Designing a minibinder for the ATP synthase epsilon chain

The target is the ATP synthase epsilon chain from a Candidatus Saccharibacteria bacterium.

Target sequence: MKFQIITLSGVKFSEEVYEIQLPTPDGQIGIFPHHMPLVSLAVPGLIAVRKNEKDSVEQMEYFATDGGVIEILDNTVRILADEAVHAEDIHEESSKKALIAAQEAYKNAKDKVSLDKAQAMIDRQAVRLNVAKYKRRRNR

Starting binder sequence: MSDEEEFEELYRKYPKKLEGKPIPYIIYWNKDSATIYLYDRDEYKKNPENAKAKVIKAPMKEAIEYLKKELAK

All structures and outcomes here are computed rather than measured, so real binding may differ.

What does Y25A do to the interaction with the target? It is predicted to loosen it greatly. Tyr25, in the binder's first strand, lies against the target's His35 and hydrogen-bonds to that residue and to the backbone of target Phe32. With alanine, no reliable bound arrangement emerges, suggesting that the ring helps seat the binder on this loop. Tyrosine stays.

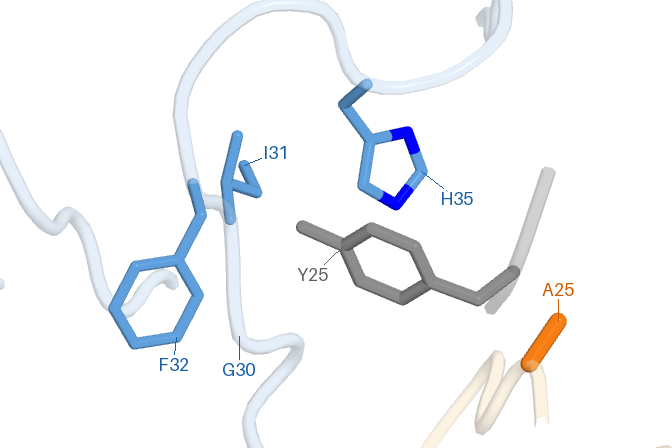
Y25A laid onto the earlier design's pose, with the old side chain gray, the new one orange, and target residues including Phe32 and His35 blue. Each close-up shows one of several predicted models, with close polar atoms joined by dashes; only those that persist from model to model count as bonds in the text.

Does binding get worse or better with Y28E? Much worse, the model suggests. Further along the same strand, the binder's Tyr28 rests on target Thr24, Asp26 and Ile29, whereas the glutamate variant cannot be placed with confidence. Glutamate lacks the broad ring and would bring a negative charge near Asp26, either of which could hurt. The replacement is dropped.

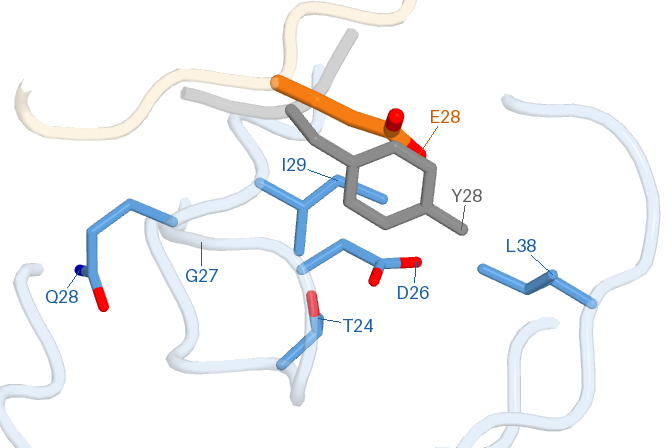
Y28E near target Thr24, Asp26 and Ile29.

Is Y11F+I27V+W29M harmful or helpful? Harmful, by prediction. In the binder's first helix, Phe11 still touches target Phe32 but loses tyrosine's contact with Gly30 and its hydrogen bond to the Ile31 backbone. In the strand, Val27 keeps the backbone bond to target Gly30 and now packs there too. Met29 keeps the backbone bond to target Gln28 but gives up tryptophan's packing on Gln21, Gln28, Ile29 and Gly30. The lost contacts may outweigh a new salt bridge from binder Glu8 to target Arg50, though no single replacement can be blamed. None is kept.

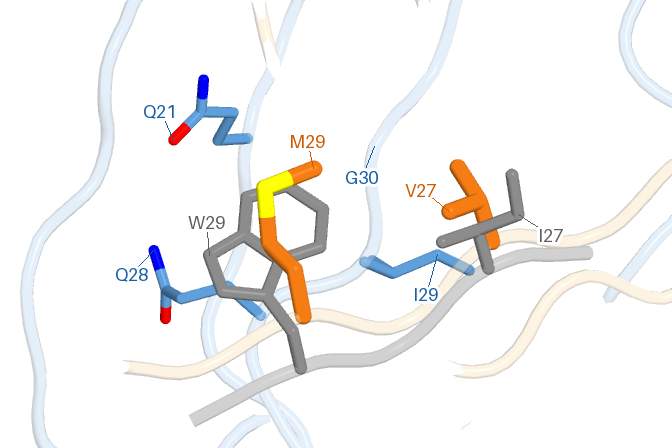
W29M and I27V beside target Gln21, Gln28, Ile29 and Gly30.

Does Y14W sacrifice binding strength? No, predicted strength improves. Position 14 lies in the binder's first helix, and neither tyrosine nor tryptophan makes steady contact with the target, so the contacts do not explain the gain. The larger ring might support the binder's own fold. This variant becomes the best design so far.

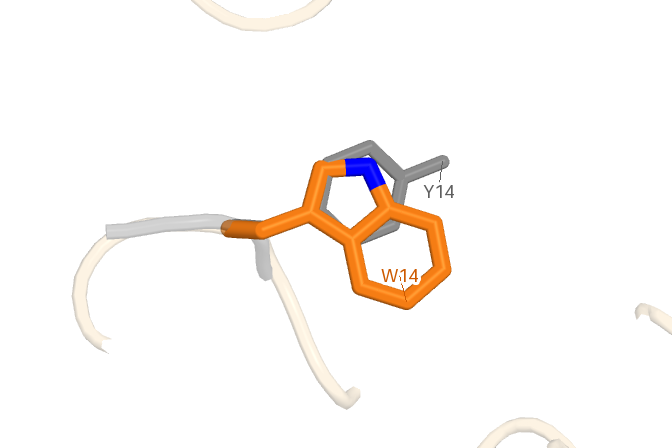
Y14W, with no target residue close enough to be drawn.

With Trp14 in place, does the Y25A variant bind more tightly than the best design so far? No, modelled binding is far weaker. Alanine only grazes target His35, and the hydrogen bonds of binder Tyr25 disappear. Binder Glu8 also loses its bond to target Gln21, and binder Pro24 its contact with target Met36. The tyrosine seems to hold more of the interface in position than it touches, and it is retained.

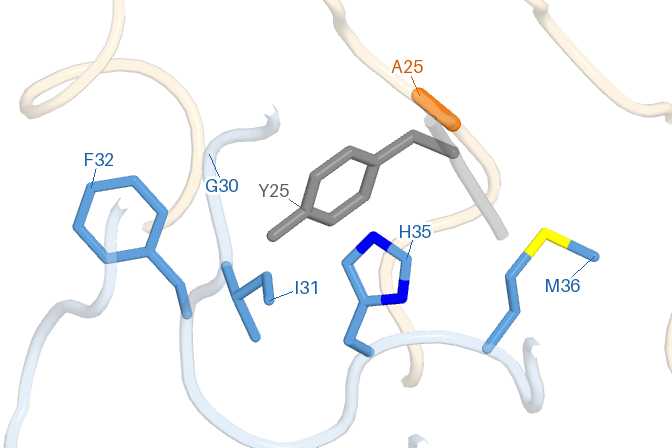
Y25A near target Phe32, His35 and Met36.

How does W29D affect the interaction? It is expected to loosen it severely. The binder's Trp29 spreads over target Gln21, Gln28, Ile29 and Gly30, and with aspartate the model finds no dependable complex. A short, charged side chain probably cannot cover this uncharged patch, and aspartate also suits strands poorly. This step is discarded.

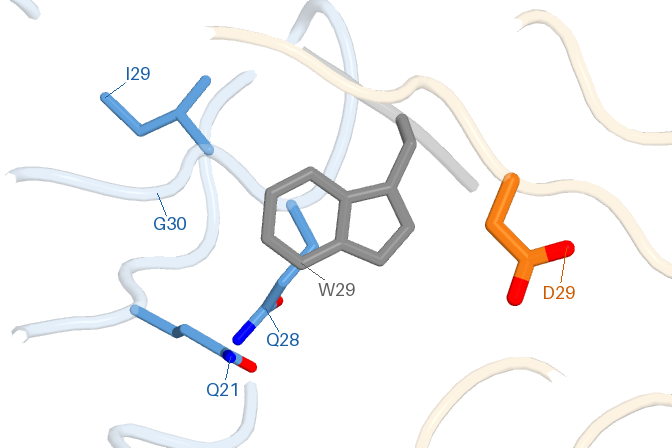
W29D facing target Gln21, Gln28, Ile29 and Gly30.

Is binding worse or better with Y11I+P15V+N30T? Better, according to the prediction. In the best design so far, binder Tyr11 hydrogen-bonds to target Glu19 and Gln21 and packs on Gly30 and Phe32. Ile11 keeps only the Phe32 contact, but Val15, a helical turn away, now joins it where proline had no steady contact. Thr30, in a binder loop, just brushes target Asp26 and Gly27, which asparagine did not steadily reach.

Elsewhere, binder Glu5 and Lys16 gain salt bridges to target Arg137 and Glu53, respectively. Binder Arg12 trades its salt bridge with target Glu19 for packing on Arg50, while binder Lys16 leaves target Phe32 and binder Pro22 leaves target His34. Aliphatic side chains around the Phe32 ring are a plausible source of the gain, but the credit belongs to the set, and all three replacements are carried forward.

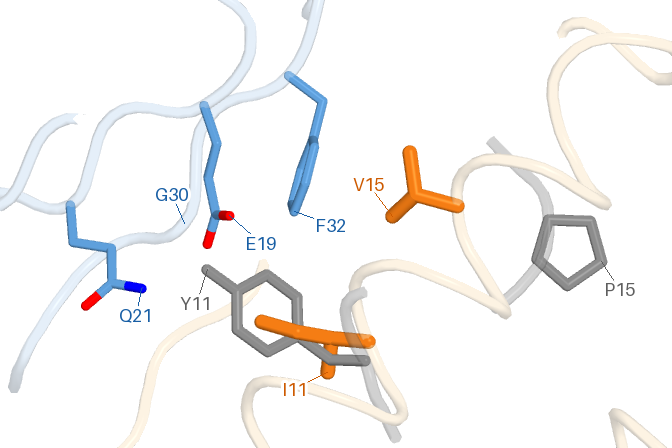
Y11I and P15V near target Glu19, Gln21, Gly30 and Phe32.

Is W29S harmful or helpful? Very harmful, the model indicates. The binder's tryptophan covers target Gln21 and the stretch from Gln28 to Gly30, and serine leaves no trustworthy bound structure. Since serine is neutral, charge alone is unlikely to explain the earlier aspartate result. Loss of the large ring fits both, so Trp29 stays.

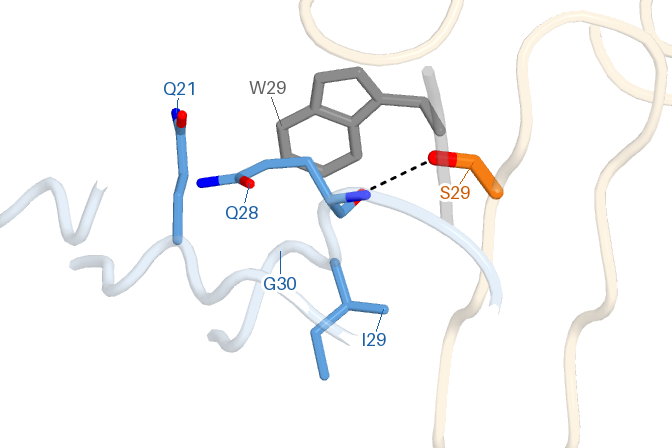
W29S beside target Gln21, Gln28, Ile29 and Gly30.

Does I11F+K16P+I27V cost binding strength? Yes, a great deal of predicted strength is lost. Binder Phe11 touches target Phe32 as isoleucine did, and Val27 preserves the backbone bond to target Gly30. Pro16, in the first helix, loses lysine's salt bridge to target Glu53 and lies against Arg50, Lys54 and Asp55 instead. The whole binder shifts: its Pro24 and Ile26 come off target Met36, and its Arg12 moves from target Phe32 to Gln21 and Met60. Proline may distort the helix, but this step does not isolate its effect. The set is rejected.

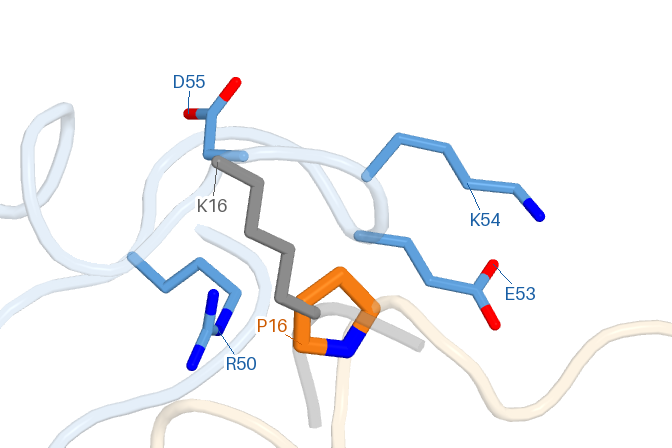
K16P with the old binder laid onto the new pose, near target Arg50, Glu53, Lys54 and Asp55.

Does the E8T+P24V+W29R variant bind more tightly than the best design so far? No, binding is predicted to be much weaker. Beforehand, the binder's helical Glu8 hydrogen-bonds to target Gln21, while in its strand Pro24 rests on target Met36 and Trp29 on the patch around target Gln28. Afterward, no confident placement remains. Removing tryptophan could be enough, given the earlier steps, so little can be concluded about Thr8 or Val24. All three are left behind.

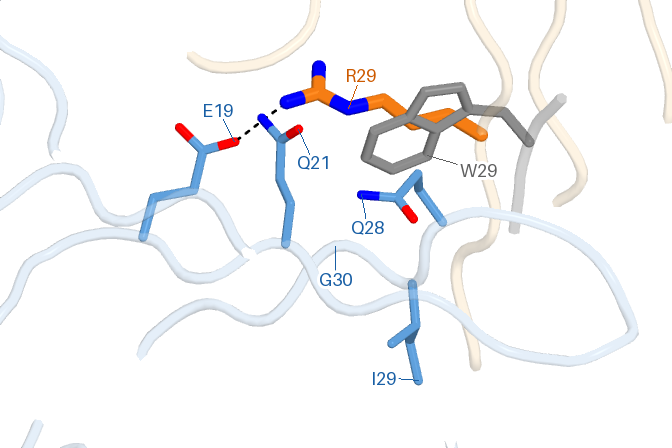
W29R near target Glu19, Gln21, Gln28, Ile29 and Gly30.

What does R12I do to the interaction? It loosens it sharply in the model. Arg12, on the binder's first helix, packs on target Phe32 and Arg50, despite sharing the latter's positive charge. Isoleucine keeps both contacts and removes that repulsion, so the contacts do not account for the loss. Arginine's reach, its better fit to a helix or its attraction to the nearby target Glu19 may matter. It remains in place.

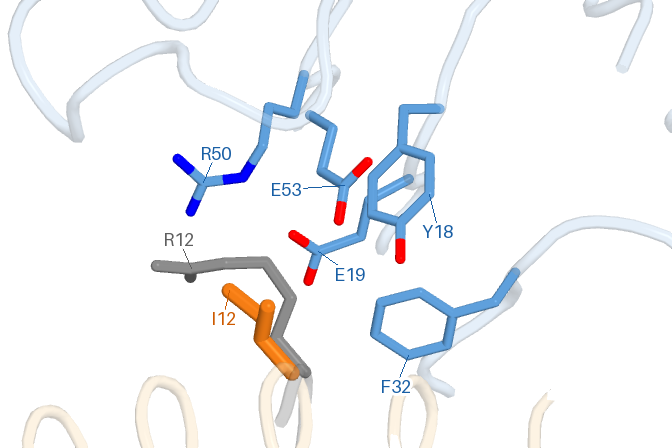
R12I among target Tyr18, Glu19, Phe32, Arg50 and Glu53.

Does Y28R make binding worse or better? Far worse, as computed. The binder's new arginine forms a salt bridge with target Asp26 and still touches Ile29, but it loses tyrosine's packing on Thr24 and Asp26. With both glutamate and arginine faring badly, this site appears to value a flat ring over either charge. Tyr28 is kept.

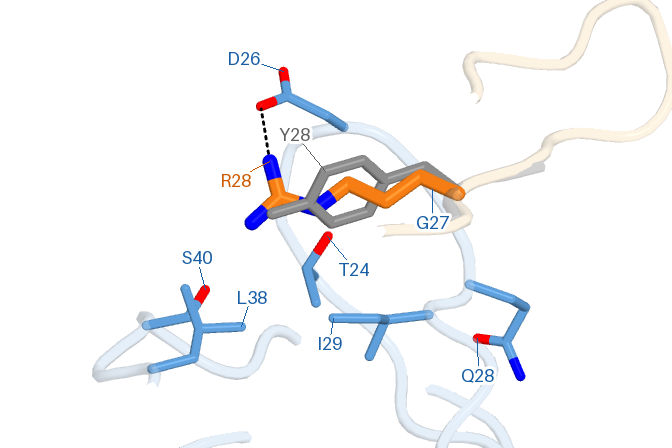
Y28R beside target Thr24, Asp26 and Ile29.

Is P24Y harmful or helpful? Helpful, the prediction says. At the start of the binder's first strand, proline touches only target Met36, while tyrosine lies across both Met36 and Pro37. An aromatic ring suits these nonpolar side chains, and removing proline may also let the strand adopt a more favorable shape. The variant becomes the best design so far.

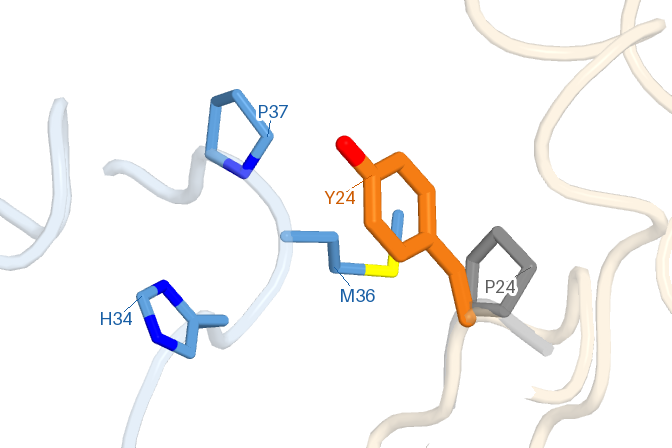
P24Y near target His34, Met36 and Pro37.

Does I26L sacrifice binding strength? No, predicted strength is about the same. In the binder's strand, isoleucine touches target Ile29 and Met36, whereas leucine touches Met36 and Leu38. Binder Arg12 also shifts its packing from target Glu19 to Tyr18. One hydrophobic contact seems to stand in for another, and with no clear gain, Ile26 stays.

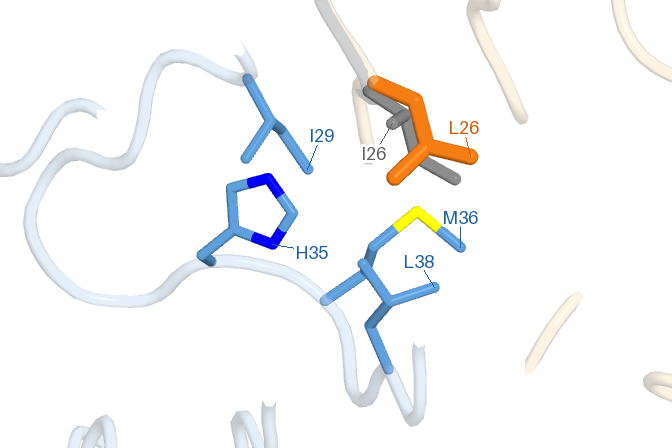
I26L among target Ile29, Met36 and Leu38.

Does the T30N variant bind more tightly than the best design so far? No, modelled binding is essentially unchanged. Restoring asparagine to this binder loop removes only a faint touch on target Asp26 and Gly27. That suggests the earlier three-part gain owes more to positions 11 and 15, without separating those two. Thr30 is retained.

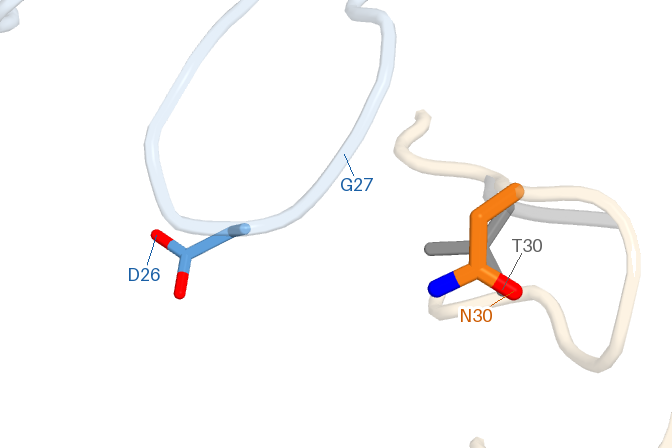
T30N near target Asp26 and Gly27.

What happens to the interaction with I26V? Nothing notable, as it is expected to hold. Though smaller than isoleucine, valine at this binder strand position still reaches target Ile29 and Met36. The site appears to accept several branched hydrophobic side chains, and the design keeps isoleucine.

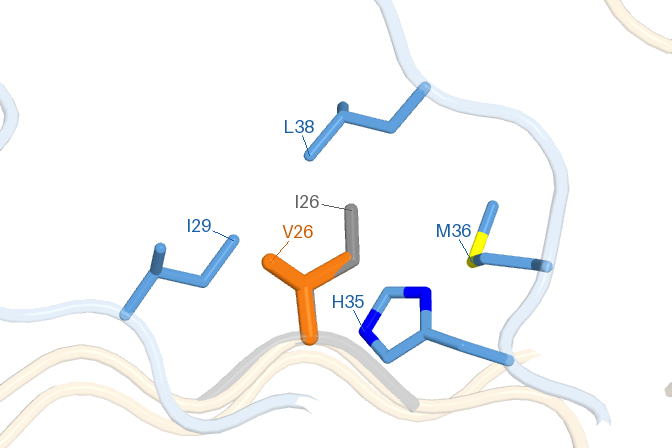
I26V beside target Ile29, Met36 and Leu38.

Does binding get worse or better with Y24F? Neither, going by the prediction. The binder's phenylalanine stays on target Met36 but no longer reaches Pro37. Neither the hydroxyl nor the Pro37 contact therefore seems essential, and the advantage over proline more likely comes from the ring on Met36 or a freer backbone. Tyr24 stays.

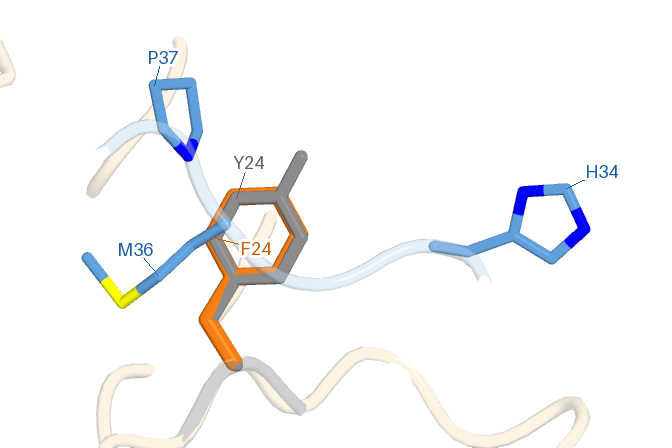
Y24F near target His34, Met36 and Pro37.

The best design overall carries Y11I+Y14W+P15V+P24Y+N30T. It is predicted to bind far better than the starting binder, with a confidently modelled interface.

Final binder sequence: MSDEEEFEELIRKWVKKLEGKPIYYIIYWTKDSATIYLYDRDEYKKNPENAKAKVIKAPMKEAIEYLKKELAK

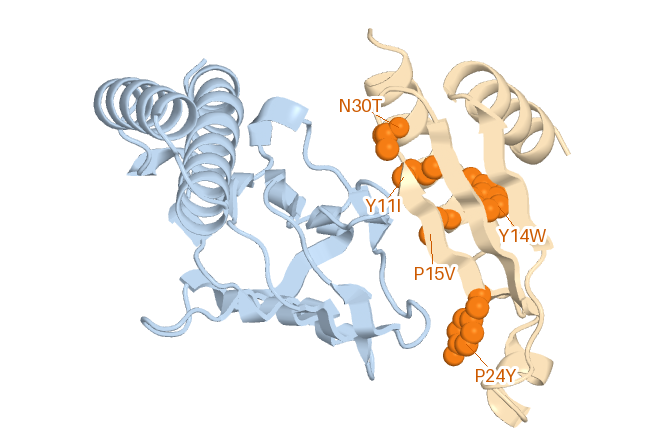
The whole final complex, with the target pale blue, the binder pale orange and the side chains that differ from the start as orange spheres.

For this target, the predictions favor a binder strand that pairs with the backbone of target Gln28 and Gly30 through binder positions 29 and 27, and that carries large aromatic side chains. Binder Tyr25 sits on target His35, Tyr28 on Thr24, Asp26 and Ile29, and Trp29 on Gln21 and Gln28 through Gly30. Target Met36 is best met by tyrosine or phenylalanine at binder position 24 and by isoleucine, leucine or valine at 26. In the final model, binder Tyr39 and Tyr44 also rest on it.

On the binder's helix, the predictions favor Ile11 and Val15 together against target Phe32, arginine at 12, and tryptophan at 14, although that ring makes no steady target contact. Binder Glu5, Glu8 and Lys16 supply polar links to target Arg137, Gln21 and Glu53, respectively, but none is tested alone. Binder position 30 accepts threonine or asparagine. The changes to avoid are swapping the rings at 25, 28 or 29 for small or charged side chains, even when a salt bridge results, putting isoleucine at 12 and, less certainly, putting proline at 16.